The target was a DUF4440 domain-containing protein from Trichococcus ilyis, or possibly one domain of it, and the binder was an antibody Fv.

Target sequence: MILQVYRKYHEYMVEKNTLALSVLLDDAFELVHMTGYAQTKNEWLDQIDAEAMRYYSSAEKDVTVSGRNDTATITGRNLVDARINGYRNTWRLQLEMEFLKRNGIWTIIYATASAY

Starting design: VH: EVQLQQSGPELVQPGASVKISCKTSGYDFTKKDIHWVKQSHGKSLEWIGGIDPDDGKASYKQSFKDKATLTVDKSSSTAYMELNSLTSEDSAVYYCATNNFLYWGQGTLVTVSA VL: DILLTQSPAILSVSPGERVSFSCRASQSVLLILHWFQQRINGSPRLLIEYASVLQSGIPSRFSGSGSGTDFTLTINSVESEDIADYYCQQIFDLPATFGSGTKLEIK

Computed backbone of the complex, before any changes:
């Protein structure tokens, strides 16, 4: 179920478990940040490993799921305690995530972050 | 109850340095950054910098990099800001604040004598 | 640095009137715009975060709106205790910046 993948994404991100996080993400995954910068999978995972992006907690506030067959979208709103660009804050972060099912396995193929 | 208690007013001569303290209580000191803000009389607020109390790393607005030095003492849950080479332009009220600027100290008036 | 321009510099209104404070950002800060009240001899007090989220303990006569570059703080019915300076702030991008402030006076 893609909701479980969404929740594991946050859990692994907070834990700095980039090996497990990499399994959830498609090889061509990109994260578009609130600034509009599109960050590649390897670039984002490297920044987590280096603590250039450090996530301390993520509290789920609202999640909507849509999709059918082998495609789906989650729009999730979380309160994320993170240090980003040197500044630690509790961010009101909305993620729109796109999922694709291949060979019975759901992976995250694209994510867009915005404020809410 | 979260509280930030700042040291008292300072009257100093040009060229001197001052060190302002910000003693925190009511929360885990290592879990929130401490920010410092300048307010000159009758003027707006200006962010000076912030410090991560867990590892002591500080960041500064470019204009304050050579003016201010931010430090912490974890054992006393206290943050410090030192201002060096004071001039009349440094006369202001200085505030400390937590993450998201939710909790503020009472301010410390620094007056550089005329 | 992101410039926040507040207008007008001074608002002078009668008790019970509705008043609005304007803040314009030099570039989009999305919703990451906060509002503070500062009474004379007081520390800044957070009223609104993320353009519209009212802080706990703040009277419901305060509200905020806007996104991107244009933001508004509104007091639905001004009370004498609202005499203060009001500042907008962005923390979308470093350095954090504040607007020049709007002084609220009661006639």
């Amino acid at each position: 179920m893609i909701l479980q993948v969404y929740r594991k994404y946050h859990e692994y991100m907070v834990e700095k478990n980039t090996l497990a996080l990499s399994v959830l993400l498609d090889d061509a995954f990109e994260l578009v940040h609130m600034t509009g910068y599109a960050q590649t999978k390897n670039e984002w995972l490297d920044q987590i490993d280096a603590e250039a992006m450090r996530y301390y907690s993520s509290a789920e506030k609202d999640v909507t799921v849509s999709g059918r067959n082998d495609t789906a979208t989650i729009t999730g709103r979380n309160l994320v305690d993170a240090r980003i660009n040197g500044y630690r804050n509790t961010w009101r972060l909305q993620l729109e995530m796109e999922f694709l099912k291949r060979n019975g396995i759901w992976t995250i193929i694209y994510a867009t972050a915005s404020a809410y | 109850e979260v509280q930030l208690q700042q040291s008292g007013p300072e009257l100093v001569q040009p060229g001197a340095s001052v060190k302002i303290s910000c003693k925190t209580s009511g929360y885990d000191f290592t879990k929130k950054d401490i920010h410092w803000v300048k307010q000159s009389h009758g003027k707006s607020l200006e962010w000076i910098g912030g410090i991560d109390p867990d590892d002591g790393k500080a960041s500064y607005k470019q204009s304050f990099k050579d003016k201010a030095t931010l430090t912490v003492d974890k054992s006393s849950s206290t943050a410090y800001m030192e201002l060096n080479s004071l001039t009349s332009e440094d006369s202001a009220v200085y505030y400390c604040a937590t993450n998201n600027f939710l909790y503020w100290g009472q301010g410390t008036l620094v007056t550089v004598s005329a | 640095d992101i410039l926040l321009t507040q207008s007008p510099a001074i608002l002078s209104v009668s008790p019970g009137e509705r008043v609005s404070f304007s803040c314009r950002a030099s570039q989009s800060v999305l919703l990451i715009l906060h509002w503070f009240q500062q009474r004379i001899n007081g520390s800044p007090r957070l009223l609104i975060e993320y353009a519209s989220v009212l802080q706990s303990g703040i009277p419901s006569r305060f509200s905020g709106s806007g996104s991107g570059t244009d933001f508004t703080l509104t007091i639905n019915s001004v009370e004498s205790e609202d005499i203060a300076d009001y500042y907008c702030q962005q923390i979308f991008d470093l350095p954090a910046t504040f607007g020049s402030g709007t002084k609220l006076e009661i006639k």

The site comprised the target's strand residues Asp81, Arg83, Tyr87 through Arg92 and Ala115, together with Met34 and Tyr116 in loops. Numbering runs sequentially along each chain and follows no antibody scheme. All structures and binding outcomes described here were computed, not measured.

## Design 1

Heavy-chain L102D, in CDR-H3, ranked higher than the starting design and was carried forward. Neither leucine nor aspartate made steady contact with the target. Nearby, heavy-chain Asn100 gained a hydrogen bond to the backbone of target Thr90, so the benefit may have come indirectly, through how the loop sat.

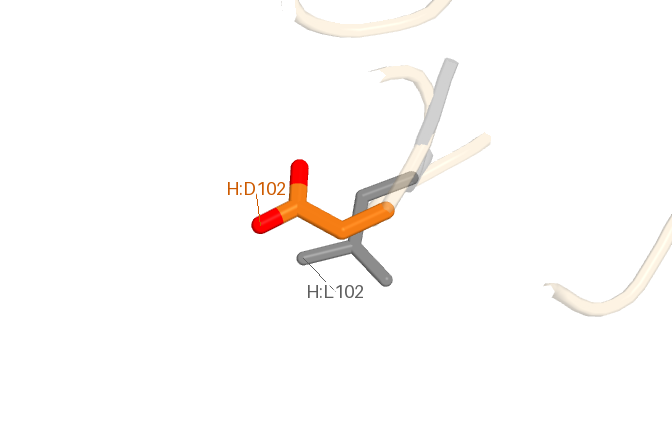
Heavy-chain L102D, with no target residue near enough to draw; close-ups show the old side chain in gray, the new in orange and target residues in blue. These views use one predicted model apiece and draw its polar contacts as dashes; the text follows the consensus of the predictions, so the two can differ.

## Design 2

With heavy-chain D33E, in CDR-H1, predicted binding was far weaker. Asp33 had formed a salt bridge with target Arg83 and lain against target Arg88, whereas the glutamate variant could not be placed reliably. Since the charge was unchanged, the extra length was probably what this spot could not accommodate.

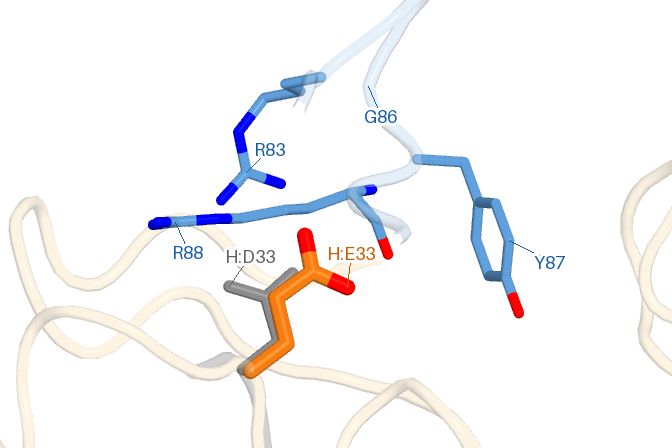
Heavy-chain D33E laid onto the earlier pose, with target Arg83, Gly86, Tyr87 and Arg88.

## Design 3

Light-chain V53W, in CDR-L2, ranked lower than the best design so far. Valine had only grazed target Arg92, and tryptophan rested against it. Farther away, light-chain Ile91 lost target Tyr87, while heavy-chain Trp47 met that ring and light-chain Leu94 reached target Asn85 and Gly86. The bulky indole may have shifted the fit unfavorably.

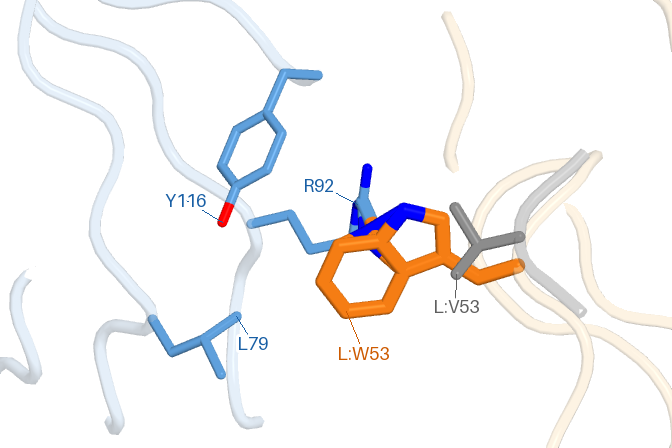
Light-chain V53W, with target Leu79, Arg92 and Tyr116.

## Design 4

Predicted binding was stronger with light-chain F92L, in CDR-L3, and the substitution was kept. Phenylalanine had leaned on target Thr35, whereas leucine just brushed target Met34, and light-chain Ile32 lost its own contact with that methionine. This reduced packing does not explain the gain.

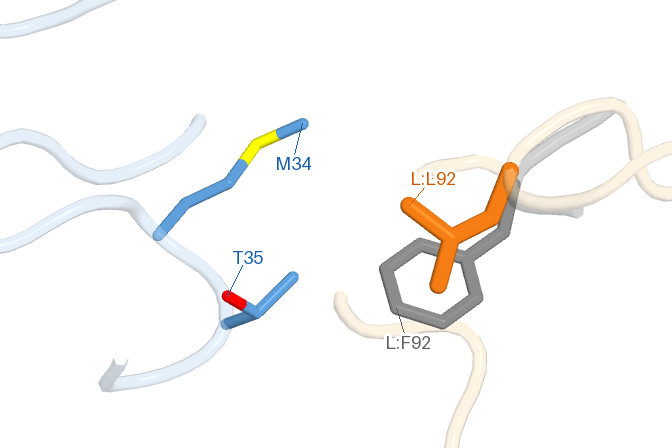
Light-chain F92L, with target Met34 and Thr35.

## Design 5

Light-chain I91G, also in CDR-L3, ranked higher and joined the retained substitutions. Isoleucine had packed against target Tyr87, while glycine lay lightly against target Tyr87, Asn89 and Trp91. Heavy-chain His35 and Asn99 lost their contacts with Tyr87, but light-chain Ile32 settled onto target Met34 and Trp91. Removing the branched side chain probably let the light chain approach more closely.

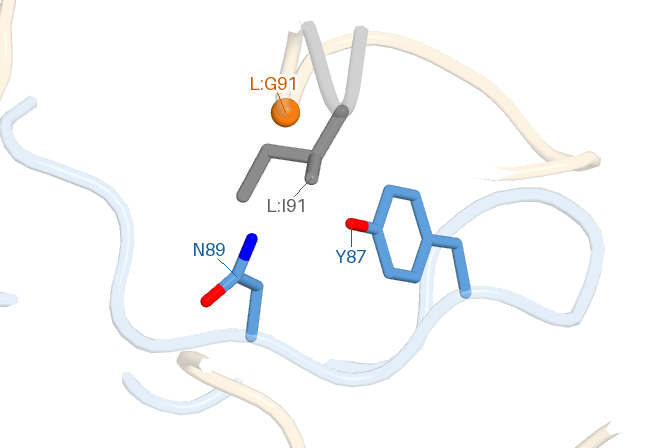
Light-chain I91G, with target Tyr87 and Asn89.

## Design 6

Light-chain L94E, farther along CDR-L3, made predicted binding much weaker. Both side chains lay against target Tyr87, so the contact survived but its chemistry changed. Leucine offers an aromatic ring a nonpolar surface, whereas glutamate likely paid to shed water from its carboxylate without gaining a charged partner.

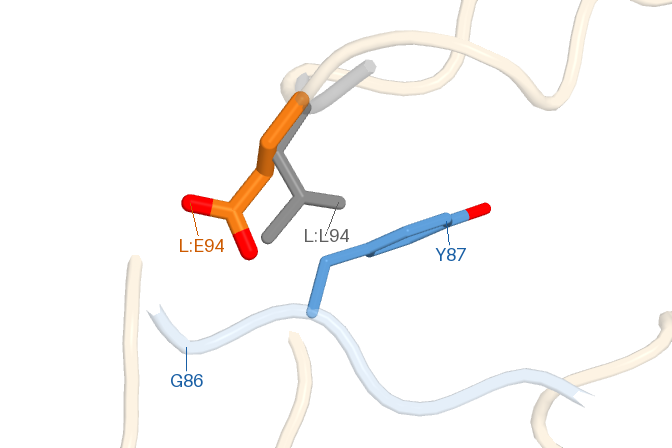
Light-chain L94E, with target Gly86 and Tyr87.

## Design 7

Heavy-chain N100Q, in CDR-H3, ranked about level with the best design so far and was not kept. Asparagine had hydrogen-bonded to both the backbone and side chain of target Thr90. Glutamine preserved the backbone bond and packed against target Asn89 and Thr90, apparently an even trade.

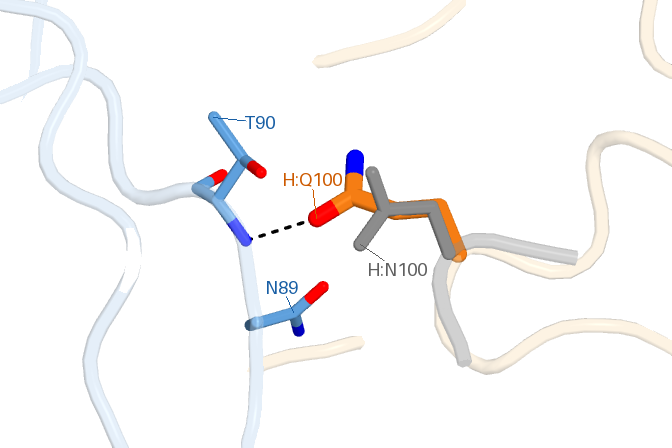
Heavy-chain N100Q, with target Asn89 and Thr90.

## Design 8

Predicted binding was essentially unchanged by heavy-chain T30R, in CDR-H1, so threonine stayed. Old and new residues alike only skimmed target Arg88, suggesting that the added positive charge remained outside the interface.

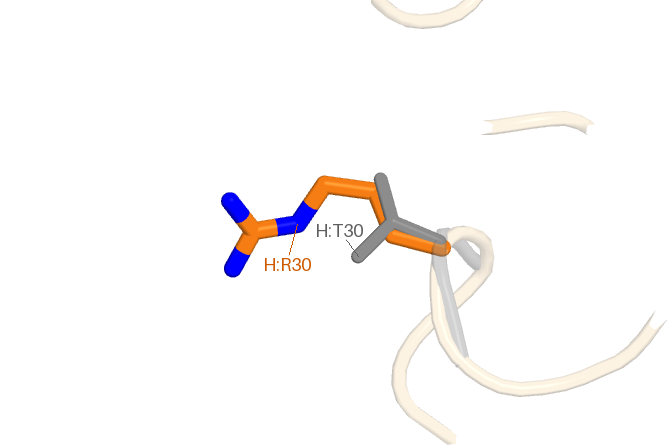
Heavy-chain T30R, with no target residue near enough to draw.

## Design 9

Light-chain L31W, in CDR-L1, ranked far lower. Leucine had fitted against target Ala115 and Tyr116, whereas tryptophan kept Ala115 but exchanged Tyr116 for target Met34, which light-chain Ile32 lost. Heavy-chain Asn100 and light-chain Tyr50 gave up hydrogen bonds to the target backbone at Thr90 and Arg92, respectively. New bonds from light-chain Tyr50 to target Thr90 and light-chain Gln89 to target Tyr87 did not compensate. The indole was probably too large for this patch.

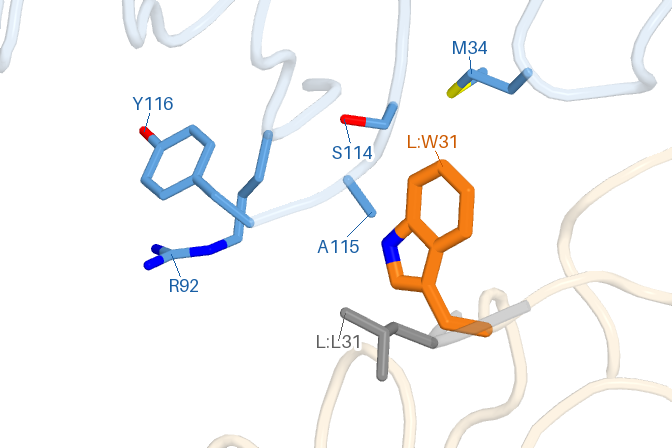
Light-chain L31W, with target Met34, Arg92, Ser114, Ala115 and Tyr116.

## Design 10

Heavy-chain K31D/N100T gave stronger predicted binding, and both substitutions were carried forward. In CDR-H1, Asp31 kept the main-chain hydrogen bond that lysine had made to target Arg88. In CDR-H3, Thr100 gave up asparagine's bonds to target Thr90 and only grazed it and Asn89. Meanwhile, the heavy-chain Thr30 backbone bonded to Arg88, heavy-chain Asp33 packed against that arginine, and light-chain Tyr50 bonded to the Thr90 backbone. Replacing a positive charge with a negative one near Arg88 plausibly helped, but neither substitution was tested alone.

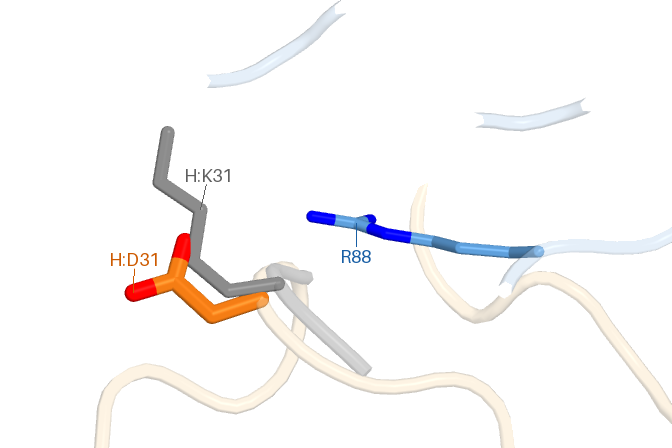
Heavy-chain K31D, with target Arg88.

## Design 11

Heavy-chain T30L left the ranking about where it was and was set aside. Leucine made the same main-chain hydrogen bond to target Arg88 as threonine. A contact through the backbone would explain why side chains as different as threonine, arginine and leucine fared alike.

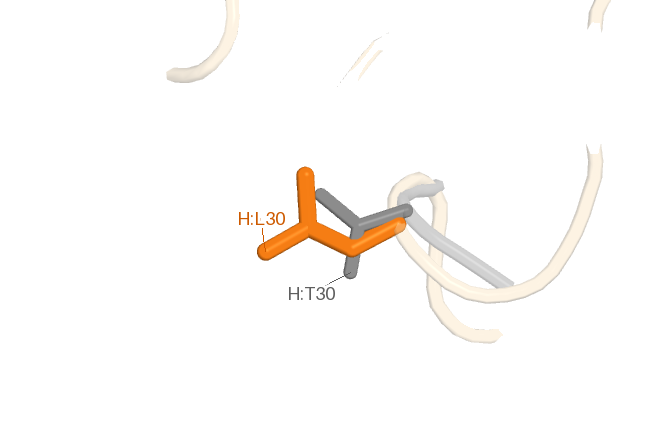
Heavy-chain T30L, with no target residue near enough to draw.

## Design 12

With heavy-chain D52R, in CDR-H2, the design ranked far lower. Aspartate had lain against target Arg83 in a salt bridge, and reversing the charge presumably made that pairing repulsive. The antibody took a different pose, in which Arg52 formed salt bridges with target Asp46 and Asp49, hydrogen-bonded to target Asn42 and lay against target Thr18, Leu19 and Leu45. Those contacts did not make up for the original arrangement.

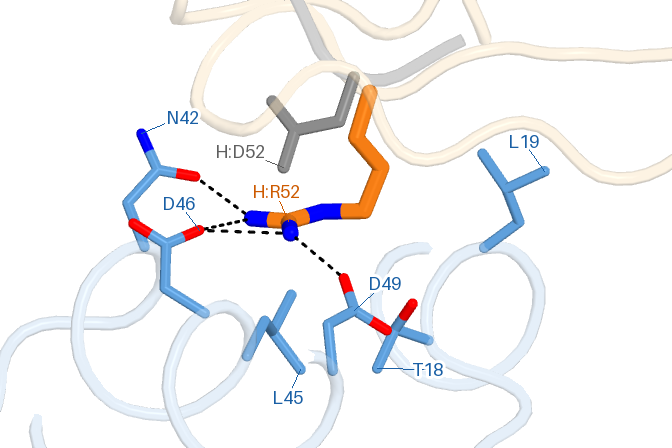
Heavy-chain D52R, with the old binder laid onto the new pose beside target Thr18, Leu19, Asn42, Leu45, Asp46 and Asp49.

## Design 13

Light-chain G91I, a return to the starting residue, weakened predicted binding. In the best design so far, the glycine backbone hydrogen-bonded to target Tyr87 and Asn89. Isoleucine replaced those bonds with packing against Tyr87. Heavy-chain His35 regained that ring and light-chain Val53 met target Arg92, but light-chain Ile32 lost target Met34 and Trp91. This largely mirrored design 5, supporting the idea that isoleucine held the light chain away.

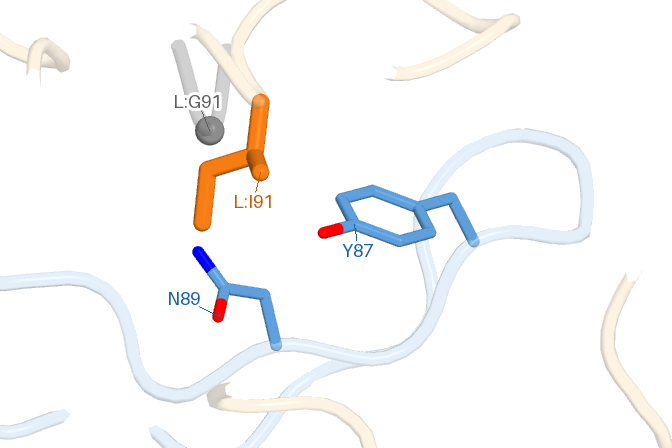
Light-chain G91I, with target Tyr87 and Asn89.

## Design 14

Heavy-chain D33W ranked far below the best design so far. Aspartate's salt bridge to target Arg83 and packing against target Arg88 gave way to a model with no dependable binding position. Taken with the glutamate result, this suggested that the spot needs a side chain both short and acidic.

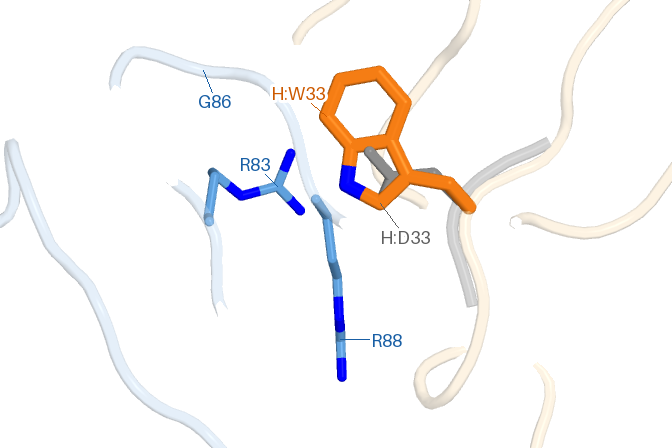
Heavy-chain D33W laid onto the earlier pose, with target Arg83, Gly86 and Arg88.

## Design 15

Predicted binding was weaker with heavy-chain T100F. Threonine had lightly touched target Asn89 and Thr90, while phenylalanine pressed against Asn89. Light-chain Glu49 gained a salt bridge with target Arg92, but light-chain Gly91 lost its backbone bond to target Tyr87. This polar stretch had accepted asparagine, glutamine and threonine, and a large nonpolar ring may have crowded it.

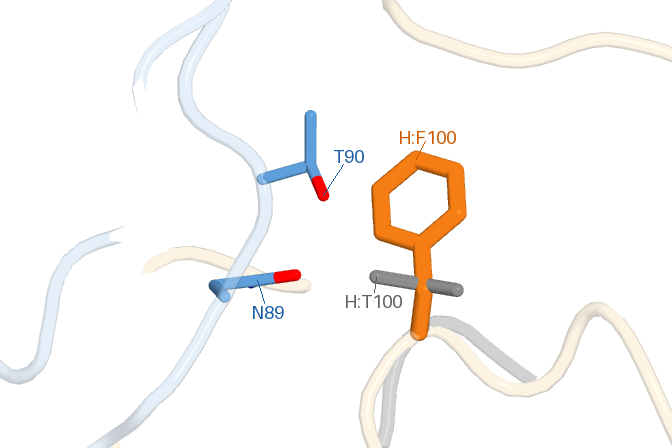
Heavy-chain T100F, with target Asn89 and Thr90.

## Design 16

Light-chain D93T, in CDR-L3, made no appreciable difference to predicted binding and was not retained. Both residues made only glancing contact with target Tyr87, so the negative charge apparently contributed little.

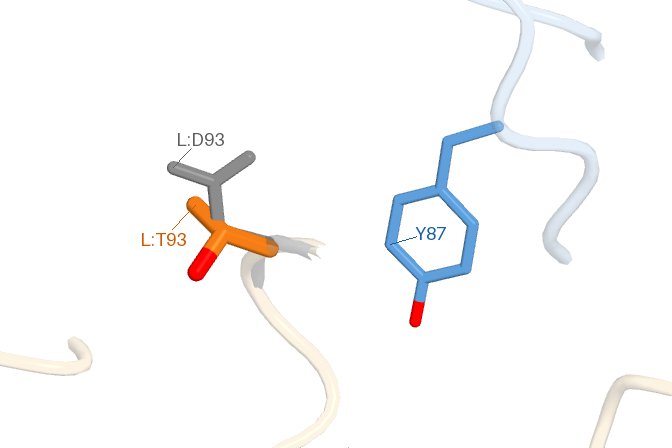
Light-chain D93T, with target Tyr87.

## What the target wants

The best design overall was design 10, carrying heavy-chain K31D/N100T/L102D and light-chain I91G/F92L. It ranked far higher than the starting design, and its interface was predicted with confidence.

Final design: VH: EVQLQQSGPELVQPGASVKISCKTSGYDFTDKDIHWVKQSHGKSLEWIGGIDPDDGKASYKQSFKDKATLTVDKSSSTAYMELNSLTSEDSAVYYCATNTFDYWGQGTLVTVSA VL: DILLTQSPAILSVSPGERVSFSCRASQSVLLILHWFQQRINGSPRLLIEYASVLQSGIPSRFSGSGSGTDFTLTINSVESEDIADYYCQQGLDLPATFGSGTKLEIK

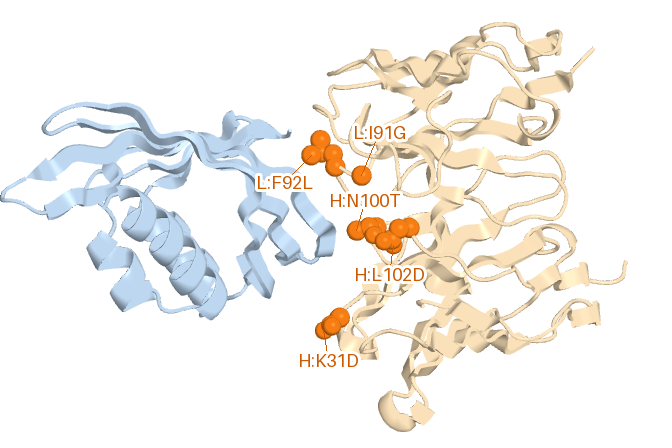
The final complex, with the target in pale blue, the binder in pale orange and side chains that differ from the start as orange spheres.

The predictions favored aspartates at heavy-chain 33 and 52, both paired with target Arg83. Target Arg88 was held by the backbone of heavy-chain 30 and 31 and by heavy-chain Asn99, while light-chain Tyr50 bonded to the target backbone at Thr90 and Arg92. Glycine was preferred at light-chain 91, where its backbone could reach target Tyr87 and Asn89.

Aliphatic light-chain residues supplied much of the modelled packing: Leu94 on target Tyr87, Leu31 on target Ala115 and Tyr116, Leu30 on target Met34, and Ile32 on target Met34 and Trp91. Heavy-chain 100 suited a modest polar side chain, while heavy-chain 30 and light-chain 93 tolerated the substitutions tried.

The predictions disfavored lengthening heavy-chain Asp33, reversing the charge at heavy-chain 52 and placing an acid at light-chain 94. Large aromatics also fared worse at heavy-chain 33 and 100 and at light-chain 31, 53 and 92, even where they added contacts.